Side-chain swaps in a minibinder for a TrmB domain protein

The target was the transcription regulator TrmB N-terminal domain-containing protein.

Target sequence: MAELTPIEQIVLKALQDIGASDESKMKTADDIQKKCNRPKGQVNNALMSLVTKGVVVRKVREKAAGYYLTKTG

Starting minibinder sequence: MSRREINRIKRRIRPLAILHVAAEDNGDYALADRIDIRITDIVARAAERAGDERVFVELWAFSMRSQEAERRRRAAQ

Co-folded model of the target and the binder:
């Protein structure tokens, strides 16, 4: 079972709250940080870990990475 | 991206991973946060240059393994 750290849970909730449900609604790390108001390094770390756990998708478009939820019910 | 380039990037990441653990152990969380920003930037830029998200996964996993190895080393003291 993949456990989420407290900061990962906060970041995941932020993605849910800002509606990052698919590629067309993906958000940048800055967007997510503004929503959850946590230090940038913690947000970046958590996002990268959530991607490796398969919970969040990272997609690079043009010159910025976006993040969205792998699947939400 | 070549194996040589990936290994060069890992050599940049490893000392930062060690410093991150040291900063956390010292309670210097502002430094730890700046180091997280630096490591994540290195990994993200490498993946962008490679055009390959497998580079992202490999380098980030390396960073996390390096930090965990350092935590274990410090705990054994």
């Amino acid at each position: 079972m993949a456990e989420l750290t407290p900061i990962e849970q906060i970041v995941l909730k932020a993605l849910q709250d800002i509606g990052a449900s698919d590629e067309s609604k993906m958000k940048t790390a800055d967007d997510i940080q503004k929503k959850c108001n946590r230090p940038k390094g913690q947000v970046n770390n958590a996002l990268m870990s959530l991607v490796t756990k398969g919970v969040v998708v990272r997609k690079v478009r043009e010159k910025a990475a976006g993040y969205y939820l792998t699947k939400t019910g | 991206m070549s194996r040589r380039e990936i290994n060069r990037i890992k050599r940049r990441i490893r000392p930062l991973a060690i410093l991150h653990v040291a900063a956390e152990d010292n309670g210097d969380y502002a430094l730890a946060d700046r180091i997280d920003i630096r490591i994540t930037d290195i990994v993200a830029r490498a993946a962008e240059r490679a055009g390959d998200e497998r580079v992202f996964v490999e380098l980030w996993a390396f960073s996390m393994r390096s930090q965990e190895a350092e935590r274990r080393r410090r705990a054994a003291q």

Every gain, loss or unchanged result described here, like every structure, was estimated by computation rather than measured.

The first step combined Asp33Met, Ala44His and Trp60Ile in the binder, and was predicted to diminish binding greatly. In the starting design, Asp33 on helix 2 lay against target Pro39 and Gly41 and hydrogen-bonded to the backbone of Gly41 and Gln42. Binder Ala44 only grazed the target, while Trp60 on helix 3 covered target Asn45, Met48 and Thr52. The variant could not be placed reliably. Methionine cannot reproduce the aspartate's hydrogen bonds, but any of the swaps may have contributed. The starting design remained the template, the best design so far and the basis for the next step.

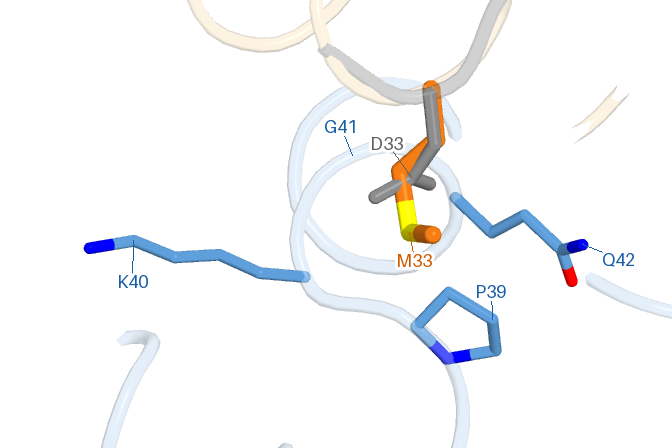
Asp33Met overlaid on the template's pose, with the old side chain gray, the new one orange and target Pro39, Lys40, Gly41 and Gln42 blue. These views use one predicted model apiece and draw its polar contacts as dashes; the description keeps to bonds found in a majority of the models.

Ser63Val came next, and the modelled interface improved greatly. Neither serine nor valine at this helix 3 position kept a steady contact with the target. Elsewhere, binder Met64 settled against target Thr52, binder Asp33 left target Pro39, and binder Thr40 lost its hydrogen bond to target Asn44. These shifts did not readily explain so large a gain, although a nonpolar side chain may have helped to seat helix 3. This variant became the template.

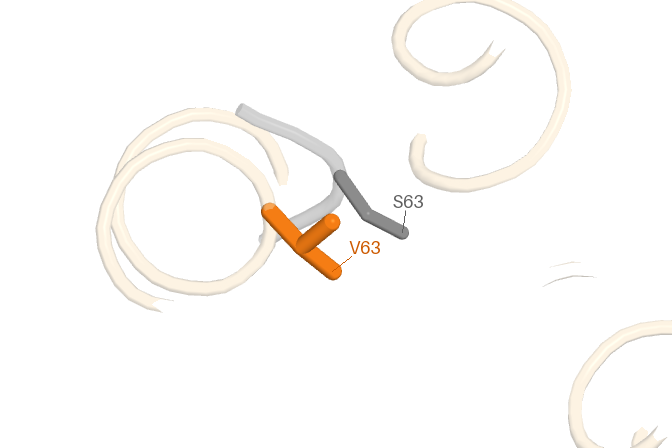
Ser63Val, with no target residue near enough to be drawn.

With Ala44Val, Glu48Arg and Val57Leu, the modelled interaction got much weaker. Valine at 44 only brushed target Met48 and Arg58, as alanine had, and leucine at 57 stayed marginal, skimming target Val51 as well as Thr52. Arginine at 48 gave up the glutamate's faint contact with target Val60, and binder Ile37 drew away from target Lys40. The charge reversal may have been unwelcome near target Arg58, but it was not tested alone.

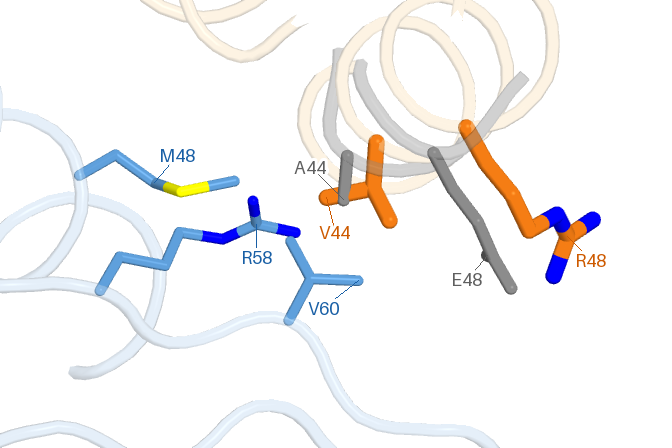
Ala44Val and Glu48Arg beside target Met48, Arg58 and Val60.

The single swap Thr40Ser on helix 2 was predicted to diminish binding sharply. Threonine had rested against target Asn44 and Met48, whereas serine hydrogen-bonded to Asn44 and still touched Met48. The contacts offered little reason for such a drop. Serine keeps the hydroxyl but lacks threonine's methyl group, which may have provided a close fit that the hydrogen bond could not replace.

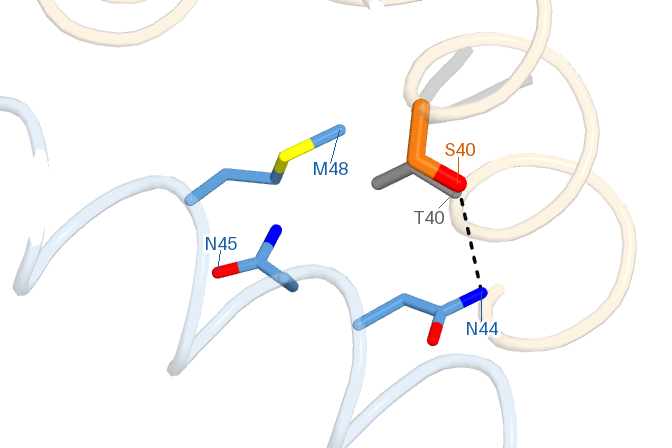
Thr40Ser with target Asn44, Asn45 and Met48.

When Ala47Asp, Val57Ser and Trp60Ser were made together, the modelled interface deteriorated badly. Where alanine had hardly reached target Arg58, Asp47 formed a salt bridge, but binder Glu53 lost its own bridge to that arginine. Ser57 lost a faint contact with target Thr52. Ser60 still touched target Met48, without the tryptophan's packing against Asn45 or its hydrogen bond to Ser49. Binder Val63 reached target Met48, and binder Met64 left target Thr52. The new acid may simply have displaced the old one, while the serines made helix 3 more polar beside a largely nonpolar patch.

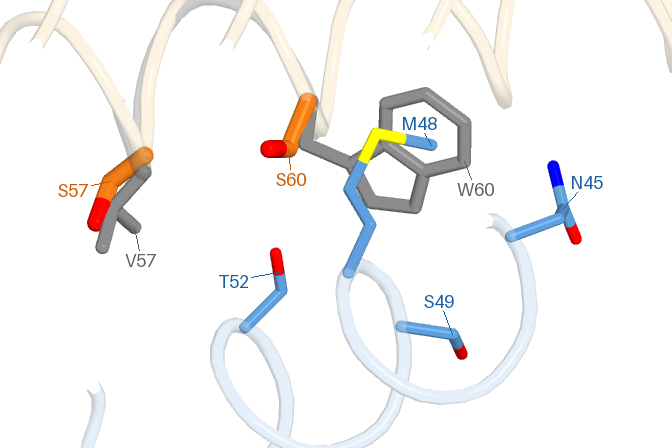
Trp60Ser and Val57Ser facing target Asn45, Met48, Ser49 and Thr52.

Thr40Phe made the modelled interaction far weaker. The threonine's fit against target Asn44 and Met48 gave way to a complex with no dependable arrangement. A phenyl ring was probably too bulky for this space. Taken with the serine result, this suggested a position with little tolerance for either a smaller or a much larger side chain.

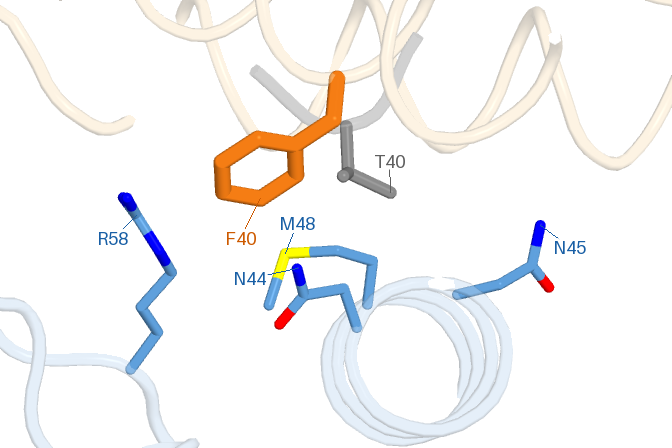
Thr40Phe among target Asn44, Asn45, Met48 and Arg58.

Trp60Asn, made alone, was predicted to diminish binding severely. The tryptophan had lain across target Asn45 and Met48 and hydrogen-bonded to Ser49, but with asparagine the binder's placement became uncertain. A short polar amide is plausibly a poor neighbour for methionine, and asparagine also tends to destabilise helices. One replacement could not show whether the ring itself was required.

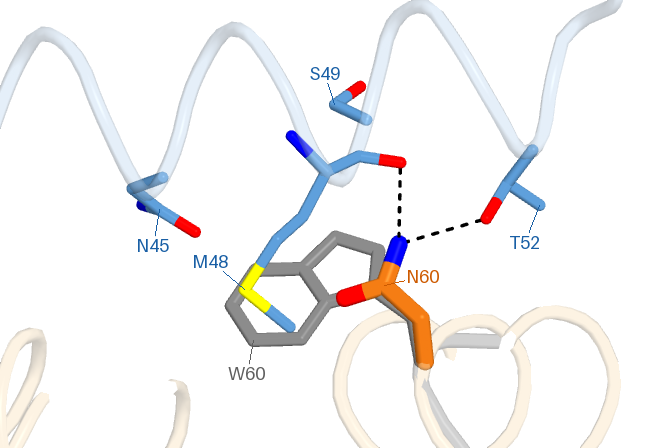
Trp60Asn with target Asn45, Met48, Ser49 and Thr52.

The next step introduced Glu53Val, Phe56Val and Ala61Met along helix 3, and the modelled interface deteriorated steeply. In the template, Glu53 paired with target Arg58, Phe56 nestled among target Met48, Val51 and Arg58, and Ala61 just reached target Thr52. No trustworthy bound position emerged for the variant. Valine supplies neither a negative charge nor a broad aromatic face, so either loss could have mattered, as could the added bulk at 61.

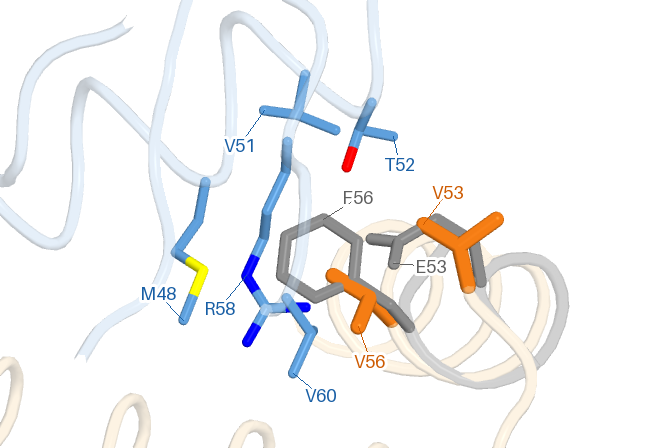
Phe56Val and Glu53Val laid onto the template's pose, near target Met48, Val51, Thr52, Arg58 and Val60.

After Phe56Tyr, the modelled interaction got much weaker. Phenylalanine had fitted against target Met48, Val51 and Arg58, and adding just a hydroxyl left the binder without a convincing placement. The site may have lacked room for the oxygen, or buried it without a hydrogen-bond partner. A swap that looks conservative in a sequence can be costly in a closely packed site.

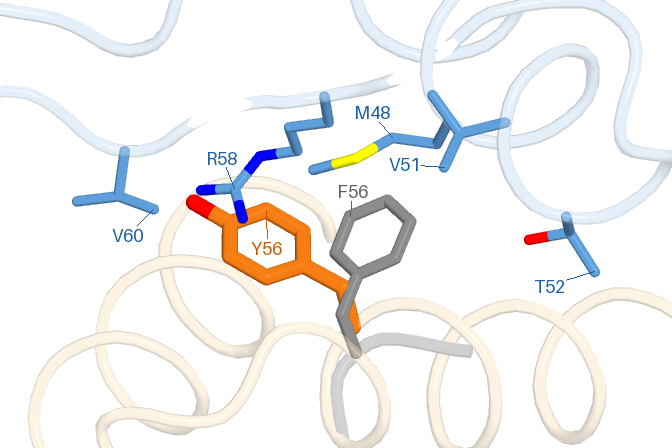
Phe56Tyr superimposed on the template's pose, with target Met48, Val51, Thr52, Arg58 and Val60.

Together, Asp36Leu, Ile37Gln and Glu53Trp were predicted to diminish binding by a wide margin. Asp36 had touched target Gly41 and hydrogen-bonded to Asn45, Ile37 had leaned on target Lys40 and Gly41, and Glu53 had bridged to target Arg58. The new complex was too uncertain for its contacts to be read. Exchanging acids for hydrophobic residues probably removed useful polar pairings, though the cost could not be divided among the swaps.

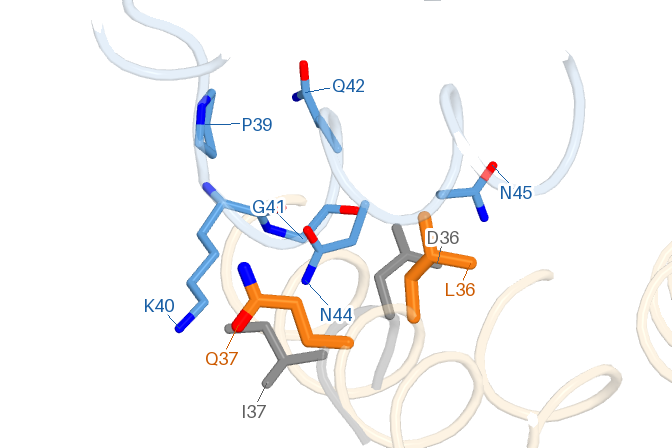
Asp36Leu and Ile37Gln placed on the template's pose, near target Lys40, Gly41, Gln42, Asn44 and Asn45.

The modelled interface deteriorated greatly with Phe56Ala. Cutting the side chain back to a methyl group removed the ring that had spanned target Met48, Val51 and Arg58, and no reliable docking remained. Since tyrosine had also fared poorly, this site appeared to need both the size and the nonpolar character of phenylalanine.

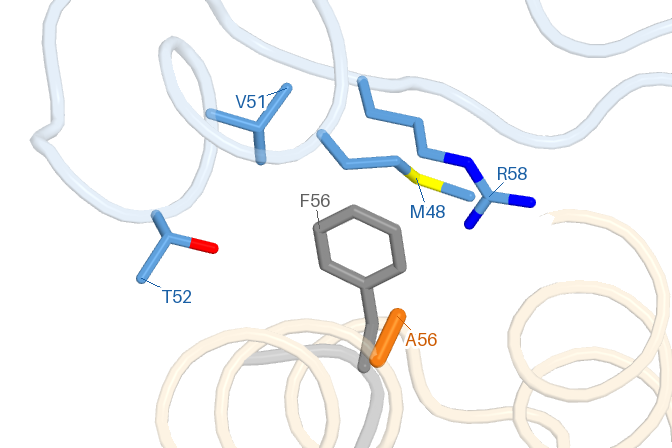
Phe56Ala overlaid on the template's pose, beside target Met48, Val51, Thr52 and Arg58.

A step combining His20Asn, Thr40Ser and Trp60Leu left the modelled interaction far weaker. His20 on helix 1 had only skimmed target Asn45, whereas binder Thr40 and Trp60 had both pressed against target Met48. The variant's position on the target was unresolved. Thr40Ser had already been costly alone, so the result said little about the other swaps.

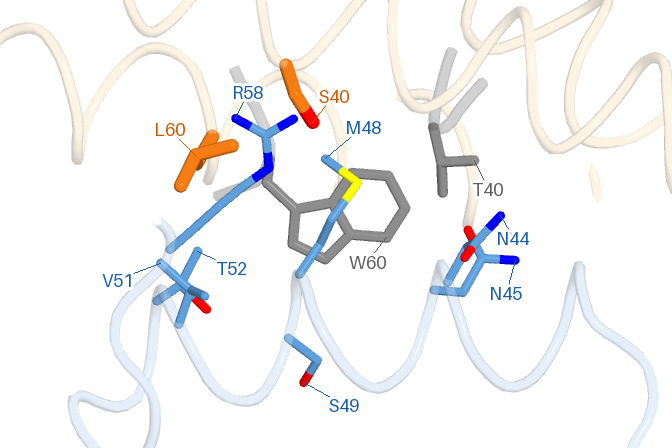
Trp60Leu and Thr40Ser with target residues including Asn44, Asn45, Met48, Ser49 and Thr52.

Glu53Asp was predicted to diminish binding. The glutamate's salt bridge to target Arg58 vanished, and aspartate found no lasting contact. Binder Asp33 and Val43 picked up contacts with target Pro39 and Met48 respectively, while binder Met64 left target Thr52. Aspartate carries the same charge on a side chain one methylene shorter, so reach seemed to matter here.

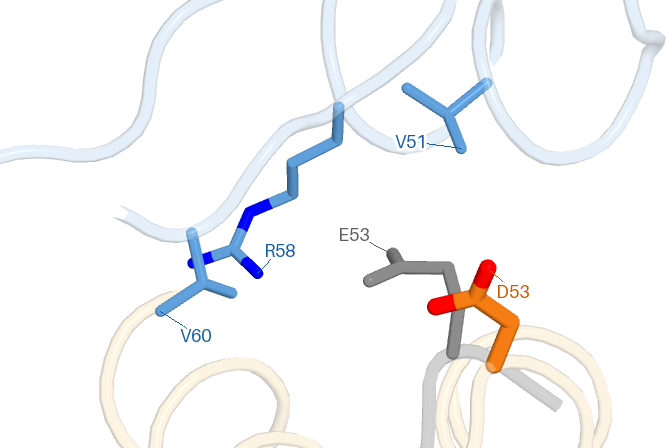
Glu53Asp near target Val51, Arg58 and Val60.

With Asp36Ser on helix 2, the modelled interaction became much weaker. Serine stayed against target Gly41 but lost the aspartate's packing and hydrogen bond with target Asn45. A new contact between binder Val43 and target Met48 did not compensate. Serine was probably too short to reach the asparagine, and the lost negative charge may also have counted.

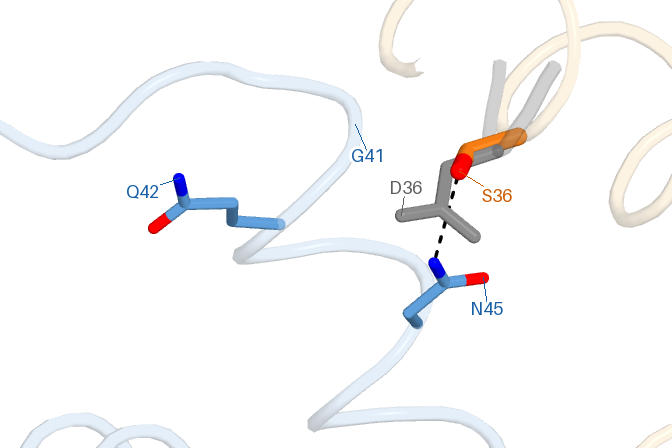
Asp36Ser with target Gly41, Gln42 and Asn45.

Ile37Met, Ala44Glu and Trp60Ala were jointly predicted to boost binding. Methionine at 37 kept the isoleucine's contacts with target Lys40 and Gly41. Glu44 turned a marginal position into a salt bridge with target Arg58, and binder Glu53 kept its bridge too. Ala60 retained only the tryptophan's contact with target Met48, but its neighbours on helix 3 became engaged: Ala61 with target Thr52, Val63 with target Met48, and Gln67 through a hydrogen bond with target Asn45. Meanwhile, binder Thr40 left target Met48 and binder Met64 left target Thr52.

Alanine, which is small, nonpolar and more comfortable in a helix than serine or asparagine, may have let helix 3 settle closer. The added salt bridge could equally have driven the gain, since none of these swaps was isolated. All three joined Val63 in the new template.

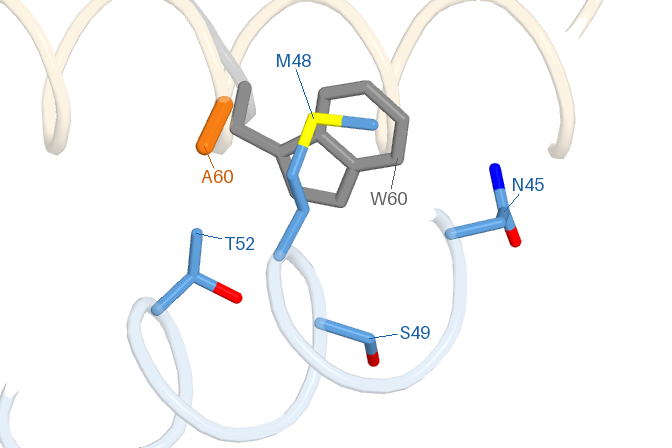
Trp60Ala opposite target Asn45, Met48, Ser49 and Thr52.

Val63Leu left the modelled interface about the same. Leucine lay against target Met48 as valine had, and binder Val43 also came into contact with that methionine. The position seemed to accept either aliphatic side chain, with no clear benefit from the extra carbon. The template kept valine.

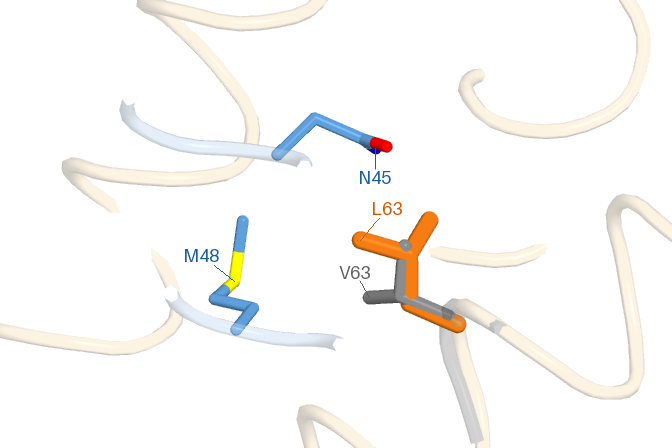
Val63Leu beside target Asn45 and Met48.

Under Asp36Gly, Glu53Ile and Ala60Leu, the modelled interface deteriorated severely. Asp36 had contacted target Gly41 and Asn45, Glu53 had paired with target Arg58, and Ala60 had sat against target Met48. The variant had no well-defined bound position. Glycine may have loosened helix 2, isoleucine could not form the salt bridge, and leucine may have crowded helix 3, but these effects could not be separated.

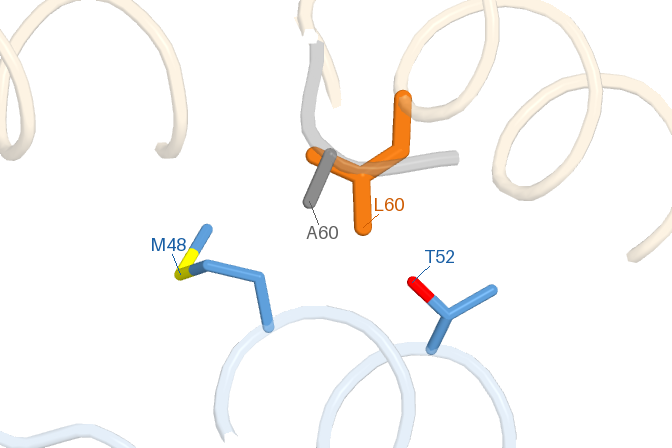
Ala60Leu with target Met48 and Thr52.

Asp36Gly, this time with Glu53Gln and Ala61Met, made the modelled interaction much weaker. Glycine lost the aspartate's contacts with target Gly41 and Asn45. In place of the salt bridge, Gln53 lay against target Arg58 and hydrogen-bonded to its side chain and backbone. Met61 touched target Thr52, as alanine had. Binder Val43 gained target Met48, but binder Met37, Glu44 and Val63 lost their links to target Gly41, Arg58 and Met48 respectively. Losses along both helices suggested a broader shift that the glutamine's hydrogen bonds could not offset, and the template was retained.

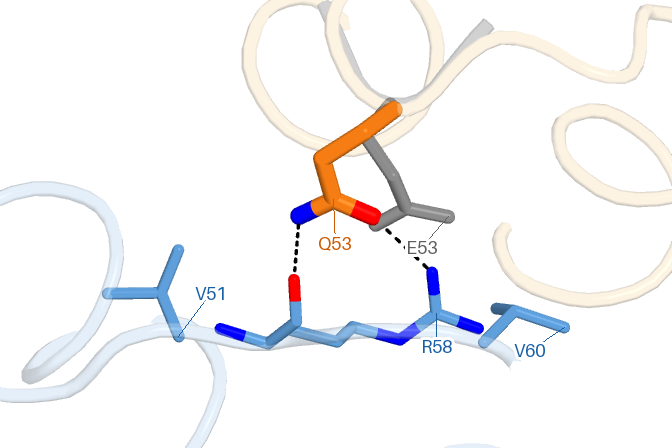
Glu53Gln next to target Val51, Arg58 and Val60.

The best design overall carried Ile37Met, Ala44Glu, Trp60Ala and Ser63Val. Together these swaps were predicted to boost binding greatly over the starting design, and the interface was modelled with confidence.

Final minibinder sequence: MSRREINRIKRRIRPLAILHVAAEDNGDYALADRIDMRITDIVERAAERAGDERVFVELAAFVMRSQEAERRRRAAQ

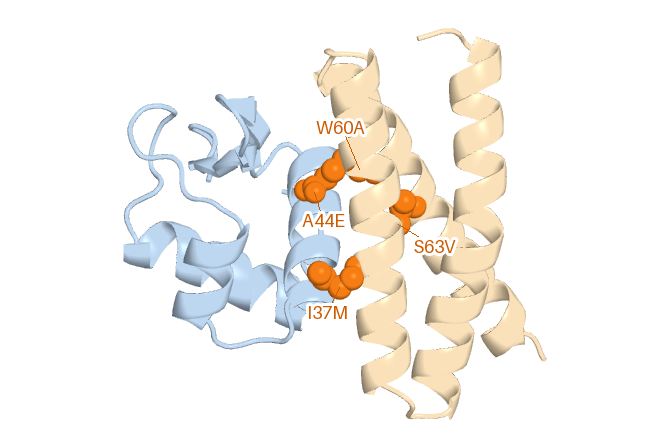
The whole final complex, with the target pale blue, the binder pale orange and the side chains that differ from the start as orange spheres.

On binder helix 2, the predictions favored Asp33 hydrogen-bonding to the target backbone at Gly41 and Gln42, Asp36 reaching target Asn45, and a hydrophobic isoleucine or methionine at 37 against target Lys40 and Gly41. They preferred threonine at 40, beside target Asn44, to either serine or phenylalanine. Target Arg58 was best served by glutamates at 44 and 53, although the evidence for positions 33, 37 and 44 came only from combined swaps.

On binder helix 3, the predictions favored phenylalanine at 56 against target Met48, Val51 and Arg58, and valine or leucine at 63 beside target Met48. The best design completed this face with alanines at 60 and 61, Met64 against target Ser49, and Gln67 hydrogen-bonding to target Asn45. The changes to avoid, by these predictions, were shortening the acids at 36 or 53, removing the ring at 56 or adding a hydroxyl to it, and placing asparagine at 60. Overall, they favored a closely fitted nonpolar surface around target Met48, flanked by acidic side chains long enough to reach their partners.